Student: One arginine on a strand of the target, a DUF5615 domain-containing protein, meets both CDR1 and CDR3 of this nanobody.

The target sequence is: MLPPLVADIDIAVSVIQFLRAQGVDVVAGREESWNRYEDRDILREAYAMNRFVLTHDSDFGTLAVHEGQTITGIIHLRPGNRPSSEVIANLQVLLNTEIDWTPPLIVVCESGKPPRLRRLTAIDI

The starting binder is: DVQLVESGGGLVQAGGSLRVSCAASGRTLSDDIVGWFRQAPGKEREFVAAIGWSRGRTYYADSVKGRFTISRDSAKNTVYLQMNSLKPEDTAVYYCAADDGGSFGDIPPTSAYDYWGQGTQVTVSS

Predicted starting complex, target first:
């Protein structure tokens, strides 16, 4: 089962509906007043809710990995410029894969490949 | 999966400008990170600039910040590097690179990029 999600505005309505039908808890940016939010704002909201961000956009990973923004997790679905039926098929592979969803975690889910994972190390102080 | 071809290199005098291009084929770039790297003789390949395709967010090495501008043209599936105020130290082979998602958004390391062009020579004379 997938963890609770925030769906970025680039995630299609039909994809959100599919996930909810599978029992996944999804907060959809399309249904919130987030159409003018920057990626940083979306990540901040998702972290406050202890949710993974579901997105087609590589910039979320860059904010976490390169710029050090604190996250619960990111699921990067690629490619994003495909029909929703292909995106859903990709998600079904992810749903059938046993993954340790312990935060903080980035998962890349790409058609035709096994999911790829990067665990972020907590910063020592 | 994607093929990258650089062009636009050449000889230019110090203080001059040059634009290099990277044309992608085989698939349309959509959520990729595309970067420019350079390698001078006897040195390791180093990060120059990168652009996230979907939102156009840009990243620059400190050594080129303020002088170089990376951009993209989605209709042409092409990335550009505009190089201004060129110095002899900018002399290198310039390589275009693209990730396939395995970078997890990492930007500077060469290991973040899976596809590489053959490079284009830029020579800056003093």
């Amino acid at each position: 089962m997938l963890p609770p999600l925030v769906a970025d505005i680039d995630i299609a309505v039909s994809v959100i509906q599919f996930l909810r039908a599978q029992g996944v808890d999804v907060v959809a940016g399309r249904e919130e007043s987030w159409n003018r939010y920057e990626d940083r704002d979306i990540l901040r909201e998702a972290y406050a809710m202890n949710r993974f961000v579901l997105t087609h956009d590589s910039d979320f990973g860059t904010l976490a990995v390169h710029e050090g923004q604190t996250i619960t997790g990111i699921i990067h679905l690629r490619p994003g410029n495909r029909p929703s039926s292909e995106v859903i098929a990709n998600l079904q592979v992810l749903l059938n894969t046993e993954i340790d969803w312990t935060p903080p975690l980035i998962v890349v889910c790409e058609s035709g490949k096994p999911p790829r994972l990067r665990r972020l190390t907590a910063i020592d102080i | 999966d994607v093929q990258l071809v650089e062009s636009g290199g050449g000889l230019v005098q110090a203080g001059g400008s040059l634009r290099v291009s990277c044309a992608a084929s085989g698939r349309t770039l959509s959520d990729d990170i595309v970067g420019w790297f350079r390698q001078a003789p006897g040195k390791e390949r180093e990060f120059v600039a990168a652009i996230g395709w979907s939102r156009g967010r840009t990243y620059y090495a400190d050594s080129v910040k303020g002088r170089f501008t990376i951009s993209r043209d989605s209709a042409k599936n092409t990335v550009y590097l505009q190089m201004n105020s060129l110095k002899p130290e900018d002399t290198a082979v310039y390589y275009c690179a693209a990730d396939d998602g395995g970078s997890f958004g990492d930007i500077p390391p060469t290991s973040a990029y899976d596809y590489w062009g053959q490079g284009t020579q830029v020579t800056v004379s003093s």

With each chain numbered sequentially, not by an antibody scheme, what surrounds that arginine?

Tutor: That is target R78. The site also offers basic R116 and R118, acidic D8, D10, D39, D57 and D59, and a helical stretch bearing T62, H66 and E67. None of these binders has been made or assayed, so every structure and outcome is a prediction.

Student: Could G to L at position 52, with S to R at position 54, give the binder a tighter hold?

Tutor: Yes, a tighter predicted hold. In CDR2, G52 only grazes target D59, whereas L52 rests against D59 and T62. Binder S54 hydrogen-bonds to target D57, while R54 lies against H56 and D57 and forms a salt bridge with D10. Binder Y59 also gains contact with target E67. Filling space and pairing charges may both help, but their shares cannot be separated. Both mutations carry forward.

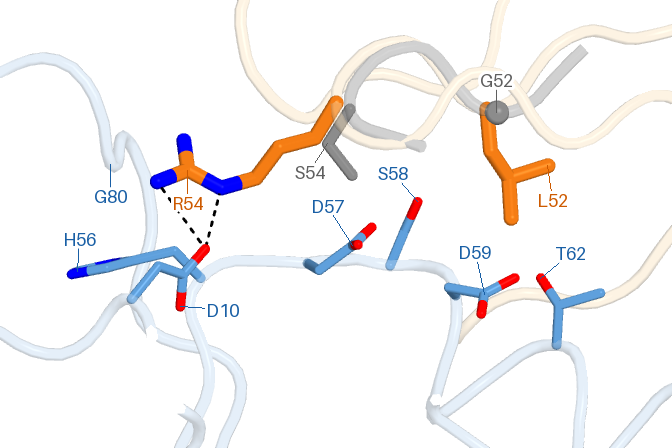
G to L at position 52 and S to R at position 54, with old side chains gray, new ones orange, and target residues including D10, D57 and T62 blue. Only one of the repeated predictions is pictured each time, with dashes for its possible hydrogen bonds; the description keeps to bonds found in a majority of the models.

Student: Would D to R at position 106 make the binder better?

Tutor: Probably not; it looks far worse. In CDR3, D106 touches target V65 and pairs with R118. The variant has no reliable modelled pose, perhaps because a long, positive side chain would face that arginine.

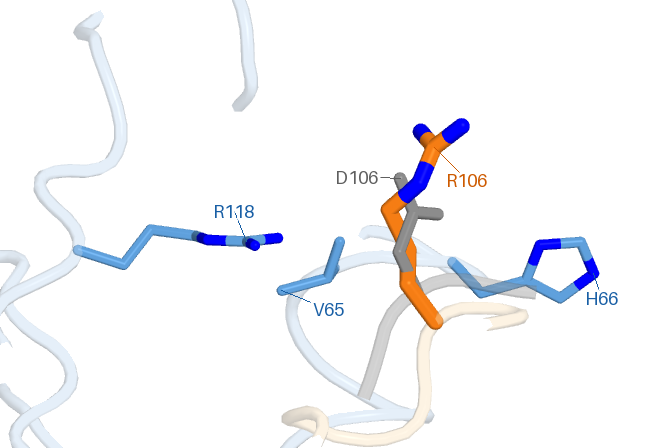
D to R at position 106, near target V65, H66 and R118.

Student: In which direction does I to G at position 33 push binding?

Tutor: Downward, by prediction. I33 in CDR1 sits against target S58, while glycine makes no lasting contact. Binder D31 also trades target H76 and R78 for P79 and G80, suggesting that isoleucine helps position the loop.

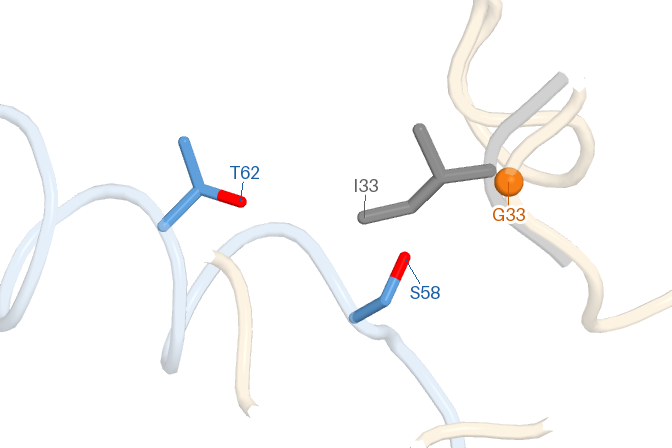
I to G at position 33, near target S58 and T62.

Student: Would the variant with D to S at position 106 be a stronger or weaker candidate?

Tutor: Stronger, the prediction suggests, and it becomes the best design so far. Serine gives up the salt bridge and only brushes target V65 and R118. At target H66, binder P108 gains packing while binder I107 loses a backbone hydrogen bond. These contacts do not clearly explain the gain.

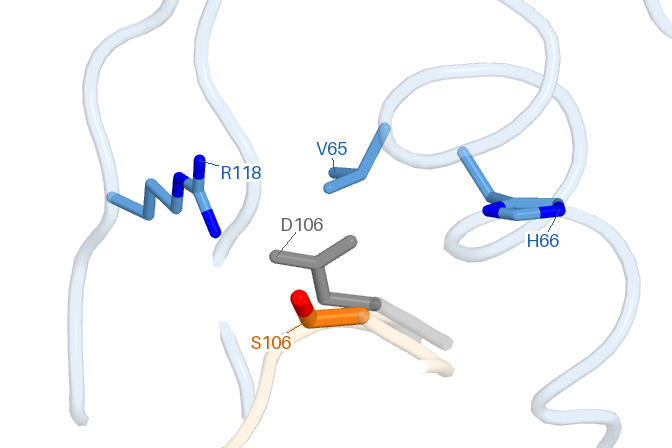
D to S at position 106, near target V65, H66 and R118.

Student: Could S to R at position 30, with I to Y at position 107, tighten the hold?

Tutor: No, a much looser hold is expected. Binder S30 lies against target N81, and binder I107 against target T62 and H66. With both enlarged, no dependable pose emerges. Crowding is plausible, but either mutation could be responsible.

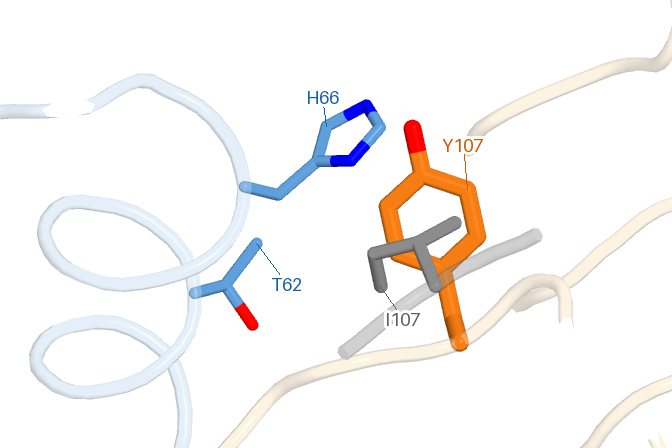
I to Y at position 107, near target T62 and H66.

Student: Would Y to R at position 59 improve the binder?

Tutor: Probably not; it looks much worse. Y59 in CDR2 rests on target T62, H66 and E67 and hydrogen-bonds to E67. Arginine could in principle pair with that glutamate, yet the variant cannot be placed reliably. The aromatic ring may matter here.

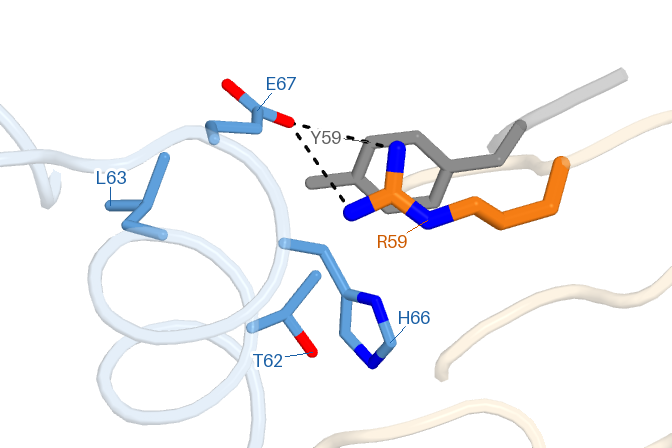
Y to R at position 59, near target T62, H66 and E67.

Student: Which way does S to L at position 106 move binding?

Tutor: Downward, as computed. Leucine presses against target V65 and R118, which serine only skims. More contact is not automatically better, and this position seems to prefer a small side chain.

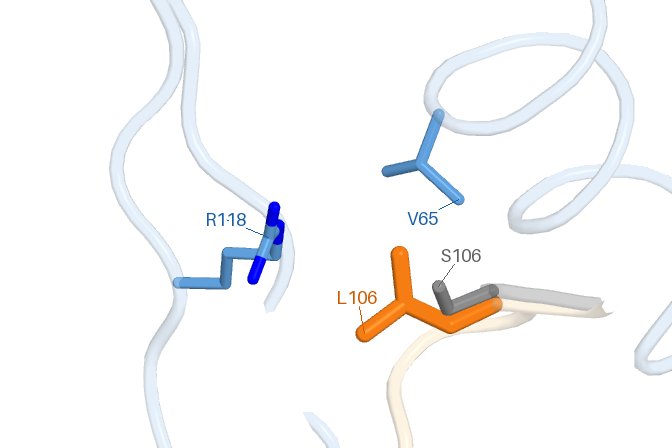
S to L at position 106, near target V65 and R118.

Student: Is the variant with L to D at position 52 and S to T at position 106 a stronger or weaker candidate?

Tutor: Far weaker, it seems, with no trustworthy predicted pose. Binder L52 covers target D59 and T62, so aspartate could bring like charges together. Threonine also adds a branch near target V65 and R118, so the cause stays uncertain.

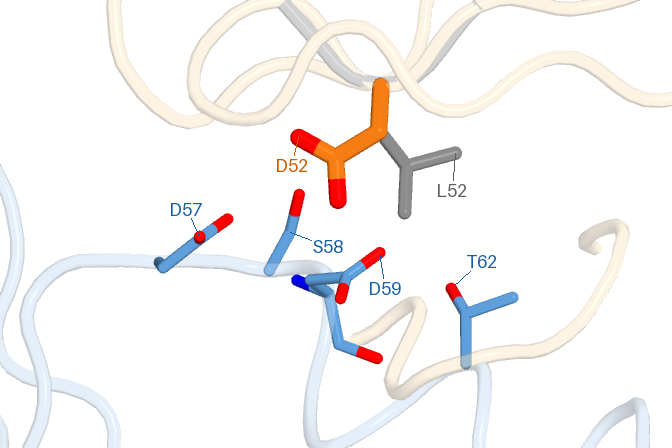
L to D at position 52, overlaid on the earlier design's pose, near target D57, D59 and T62.

Student: Could D to E at position 32 give a tighter hold?

Tutor: Yes, the modelled hold is tighter, and the mutation is kept. Either acid in this CDR1 position forms a salt bridge with target R78, and binder R54 loses some packing against target D10. Glutamate's extra reach may improve the bridge's geometry, though the contacts alone do not show why it wins.

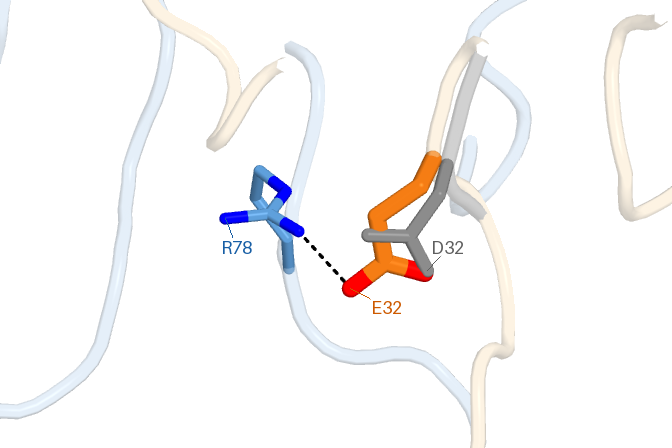
D to E at position 32, near target R78.

Student: Would E to S at position 32 make the binder better?

Tutor: Probably not; it looks worse. Serine hardly reaches target R78, and the salt bridge disappears. Binder D31 rearranges, losing hydrogen bonds to target S58 and H76. A new bridge from binder R27 to target E110 apparently cannot compensate.

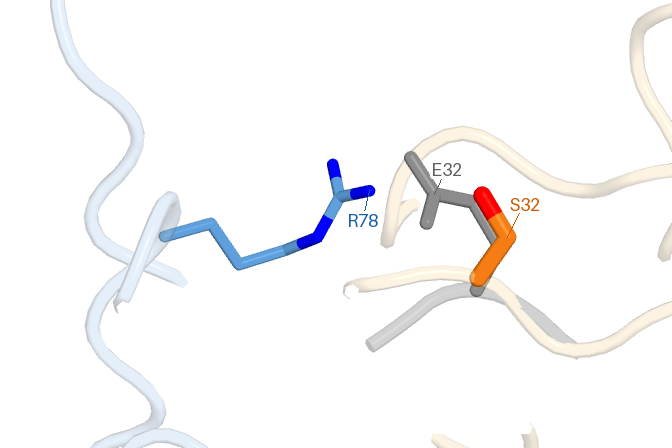
E to S at position 32, near target R78.

Student: In which direction does Y to L at position 59 push binding?

Tutor: Sharply downward in the prediction, leaving no convincing pose. Leucine is hydrophobic, but lacks the flat ring that lies on the target helix and the hydroxyl that can bond to E67. Together with the arginine result, this suggests a specific fit for tyrosine.

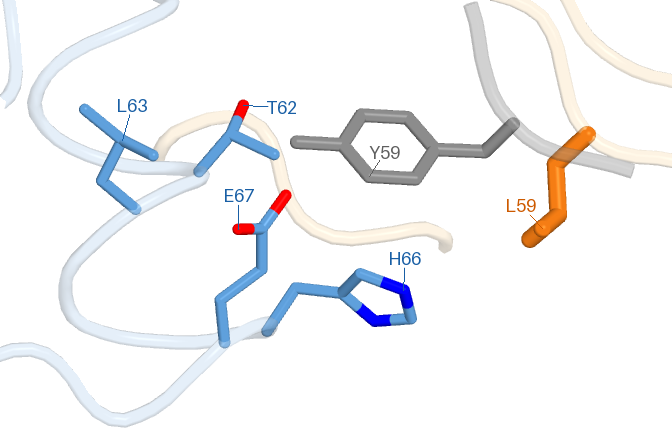
Y to L at position 59, near target T62, H66 and E67.

Student: Would R to G at position 55 make a stronger or weaker candidate?

Tutor: Much weaker, by prediction. R55 in CDR2 forms salt bridges with target D8, D39 and D57. Glycine offers that acidic cluster no side chain, and the pose becomes uncertain, so the arginine is probably an anchor.

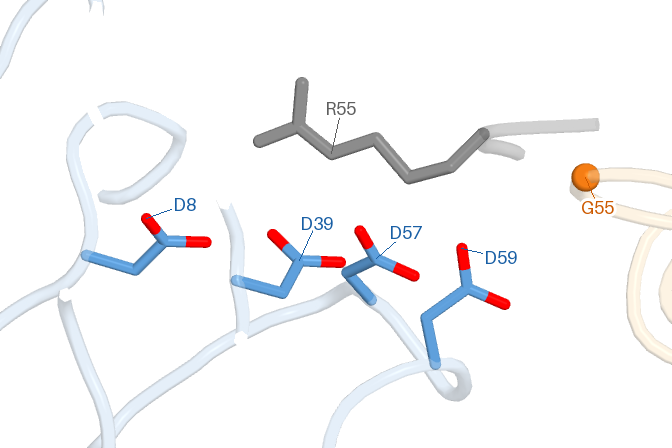
R to G at position 55, near target D8, D39 and D57.

Student: Could G to L at position 101 tighten the hold?

Tutor: No, the computed hold is far looser. G101 in CDR3 lightly touches target R78, V108 and R116, and with leucine no credible pose appears. There may be no room for a side chain, or the loop may need glycine's flexibility.

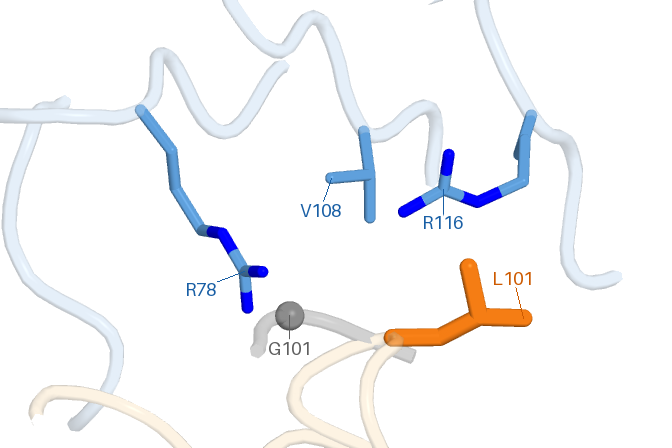
G to L at position 101, near target R78, V108 and R116.

Student: Would L to N at position 52 improve the binder?

Tutor: Probably not; it looks worse. Asparagine replaces leucine's packing against target D59 and T62 with hydrogen bonds to D57 and S58. Binder R55 gains packing, but binder Y59 no longer rests on target E67. Polar groups must shed water to form such bonds, which may make nonpolar filling the better bargain.

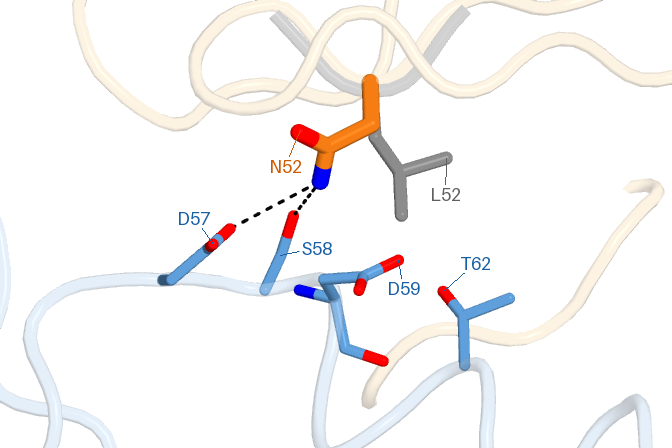
L to N at position 52, near target D57, S58, D59 and T62.

Student: Which way do D to N at position 31 and L to I at position 52 push binding?

Tutor: Steeply downward, as modelled. Binder D31 bonds with target S58, H76 and R78, whereas neutral N31 lies against H56 and D57. Binder E32 loses its bridge to target R78 too, and binder I52 keeps target D59 but misses T62. Lost charge pairing may matter, but neither mutation is isolated.

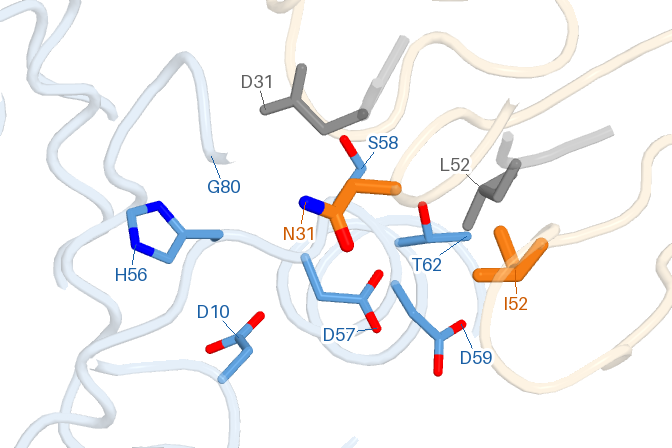
D to N at position 31 and L to I at position 52, near target H56, D57, D59 and T62.

Student: Would R to F at position 57, with I to V at position 107, be a stronger or weaker candidate?

Tutor: Far weaker, it seems, and the predicted pose is unreliable. Binder R57 pairs with target D59, despite sitting near the target's positive R40. Phenylalanine cannot form that bridge, while valine trims a side chain touching target T62 and H66.

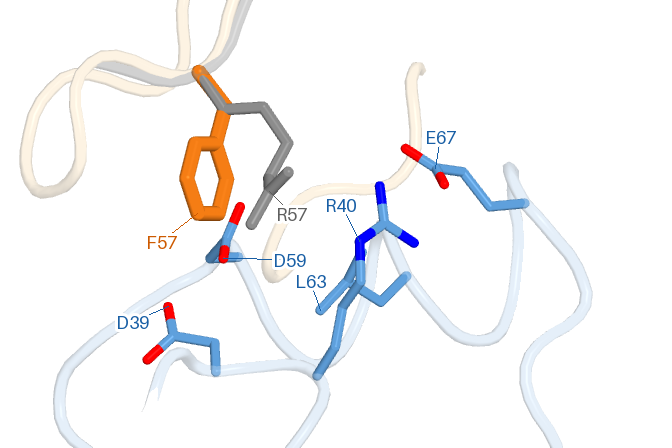
R to F at position 57, overlaid on the earlier design's pose, near target R40 and D59.

Student: Could I to V at position 107 alone give a tighter hold?

Tutor: No, a looser one is predicted. Valine, a carbon shorter, keeps target H66 but loses T62. The drop is smaller than with both mutations, suggesting that replacing binder R57 adds harm in that pair.

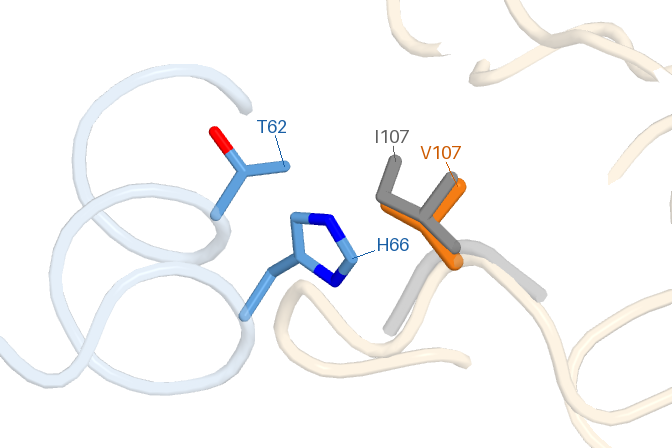
I to V at position 107, near target T62 and H66.

Student: Would S to Q at position 30, with L to S at position 52, make the binder better?

Tutor: Probably not; it looks far worse. Binder Q30 stays against target N81 and adds a hydrogen bond to its backbone. Binder S52 swaps leucine's packing for a hydrogen bond to target D59. Meanwhile binder R57 loses its salt bridge, and binder Y59 loses target E67. Losing leucine is a plausible cause, given the asparagine variant, but glutamine may contribute.

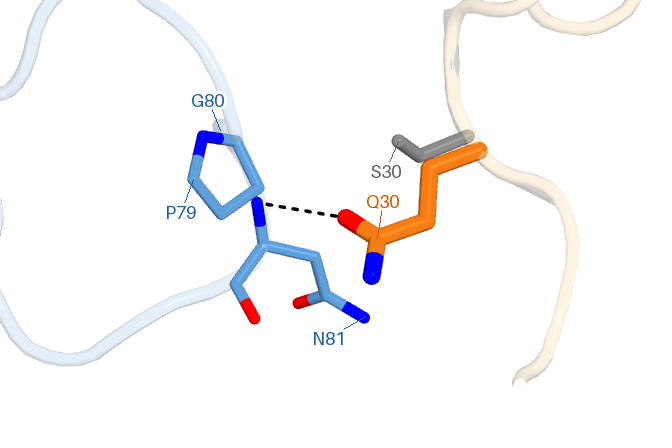
S to Q at position 30, near target P79, G80 and N81.

Student: Which design is best overall?

Tutor: The one combining G to L at position 52, S to R at position 54, D to S at position 106 and D to E at position 32. It is predicted to be far better than the start, with a confidently modelled interface in which binder S106 hydrogen-bonds to target R118.

Its sequence is: DVQLVESGGGLVQAGGSLRVSCAASGRTLSDEIVGWFRQAPGKEREFVAAILWRRGRTYYADSVKGRFTISRDSAKNTVYLQMNSLKPEDTAVYYCAADDGGSFGSIPPTSAYDYWGQGTQVTVSS

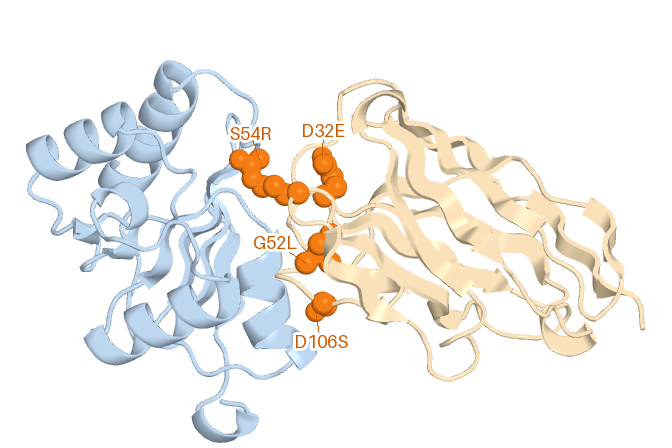
The whole final complex, with the target pale blue, the binder pale orange, and side chains that differ from the start as orange spheres.

Student: So what does this target want from a binder?

Tutor: The predictions favor matched charges: binder D31 and E32 at target R78, and binder arginines at 54, 55 and 57 facing the target's aspartates. Along the target's helical stretch, they favor close packing from binder I33, L52 and I107, with tyrosine at binder position 59 reaching target E67. Binder D100 pairs with target K113 and R116, and binder F104 lies across the target's strands, though no variant probes either.

They also favor a small serine at binder position 106 and glycine at 101. They discourage bulk at those positions, polar replacements for L52, shrinking I33 or I107, and giving up Y59 or the charges of E32 and R55.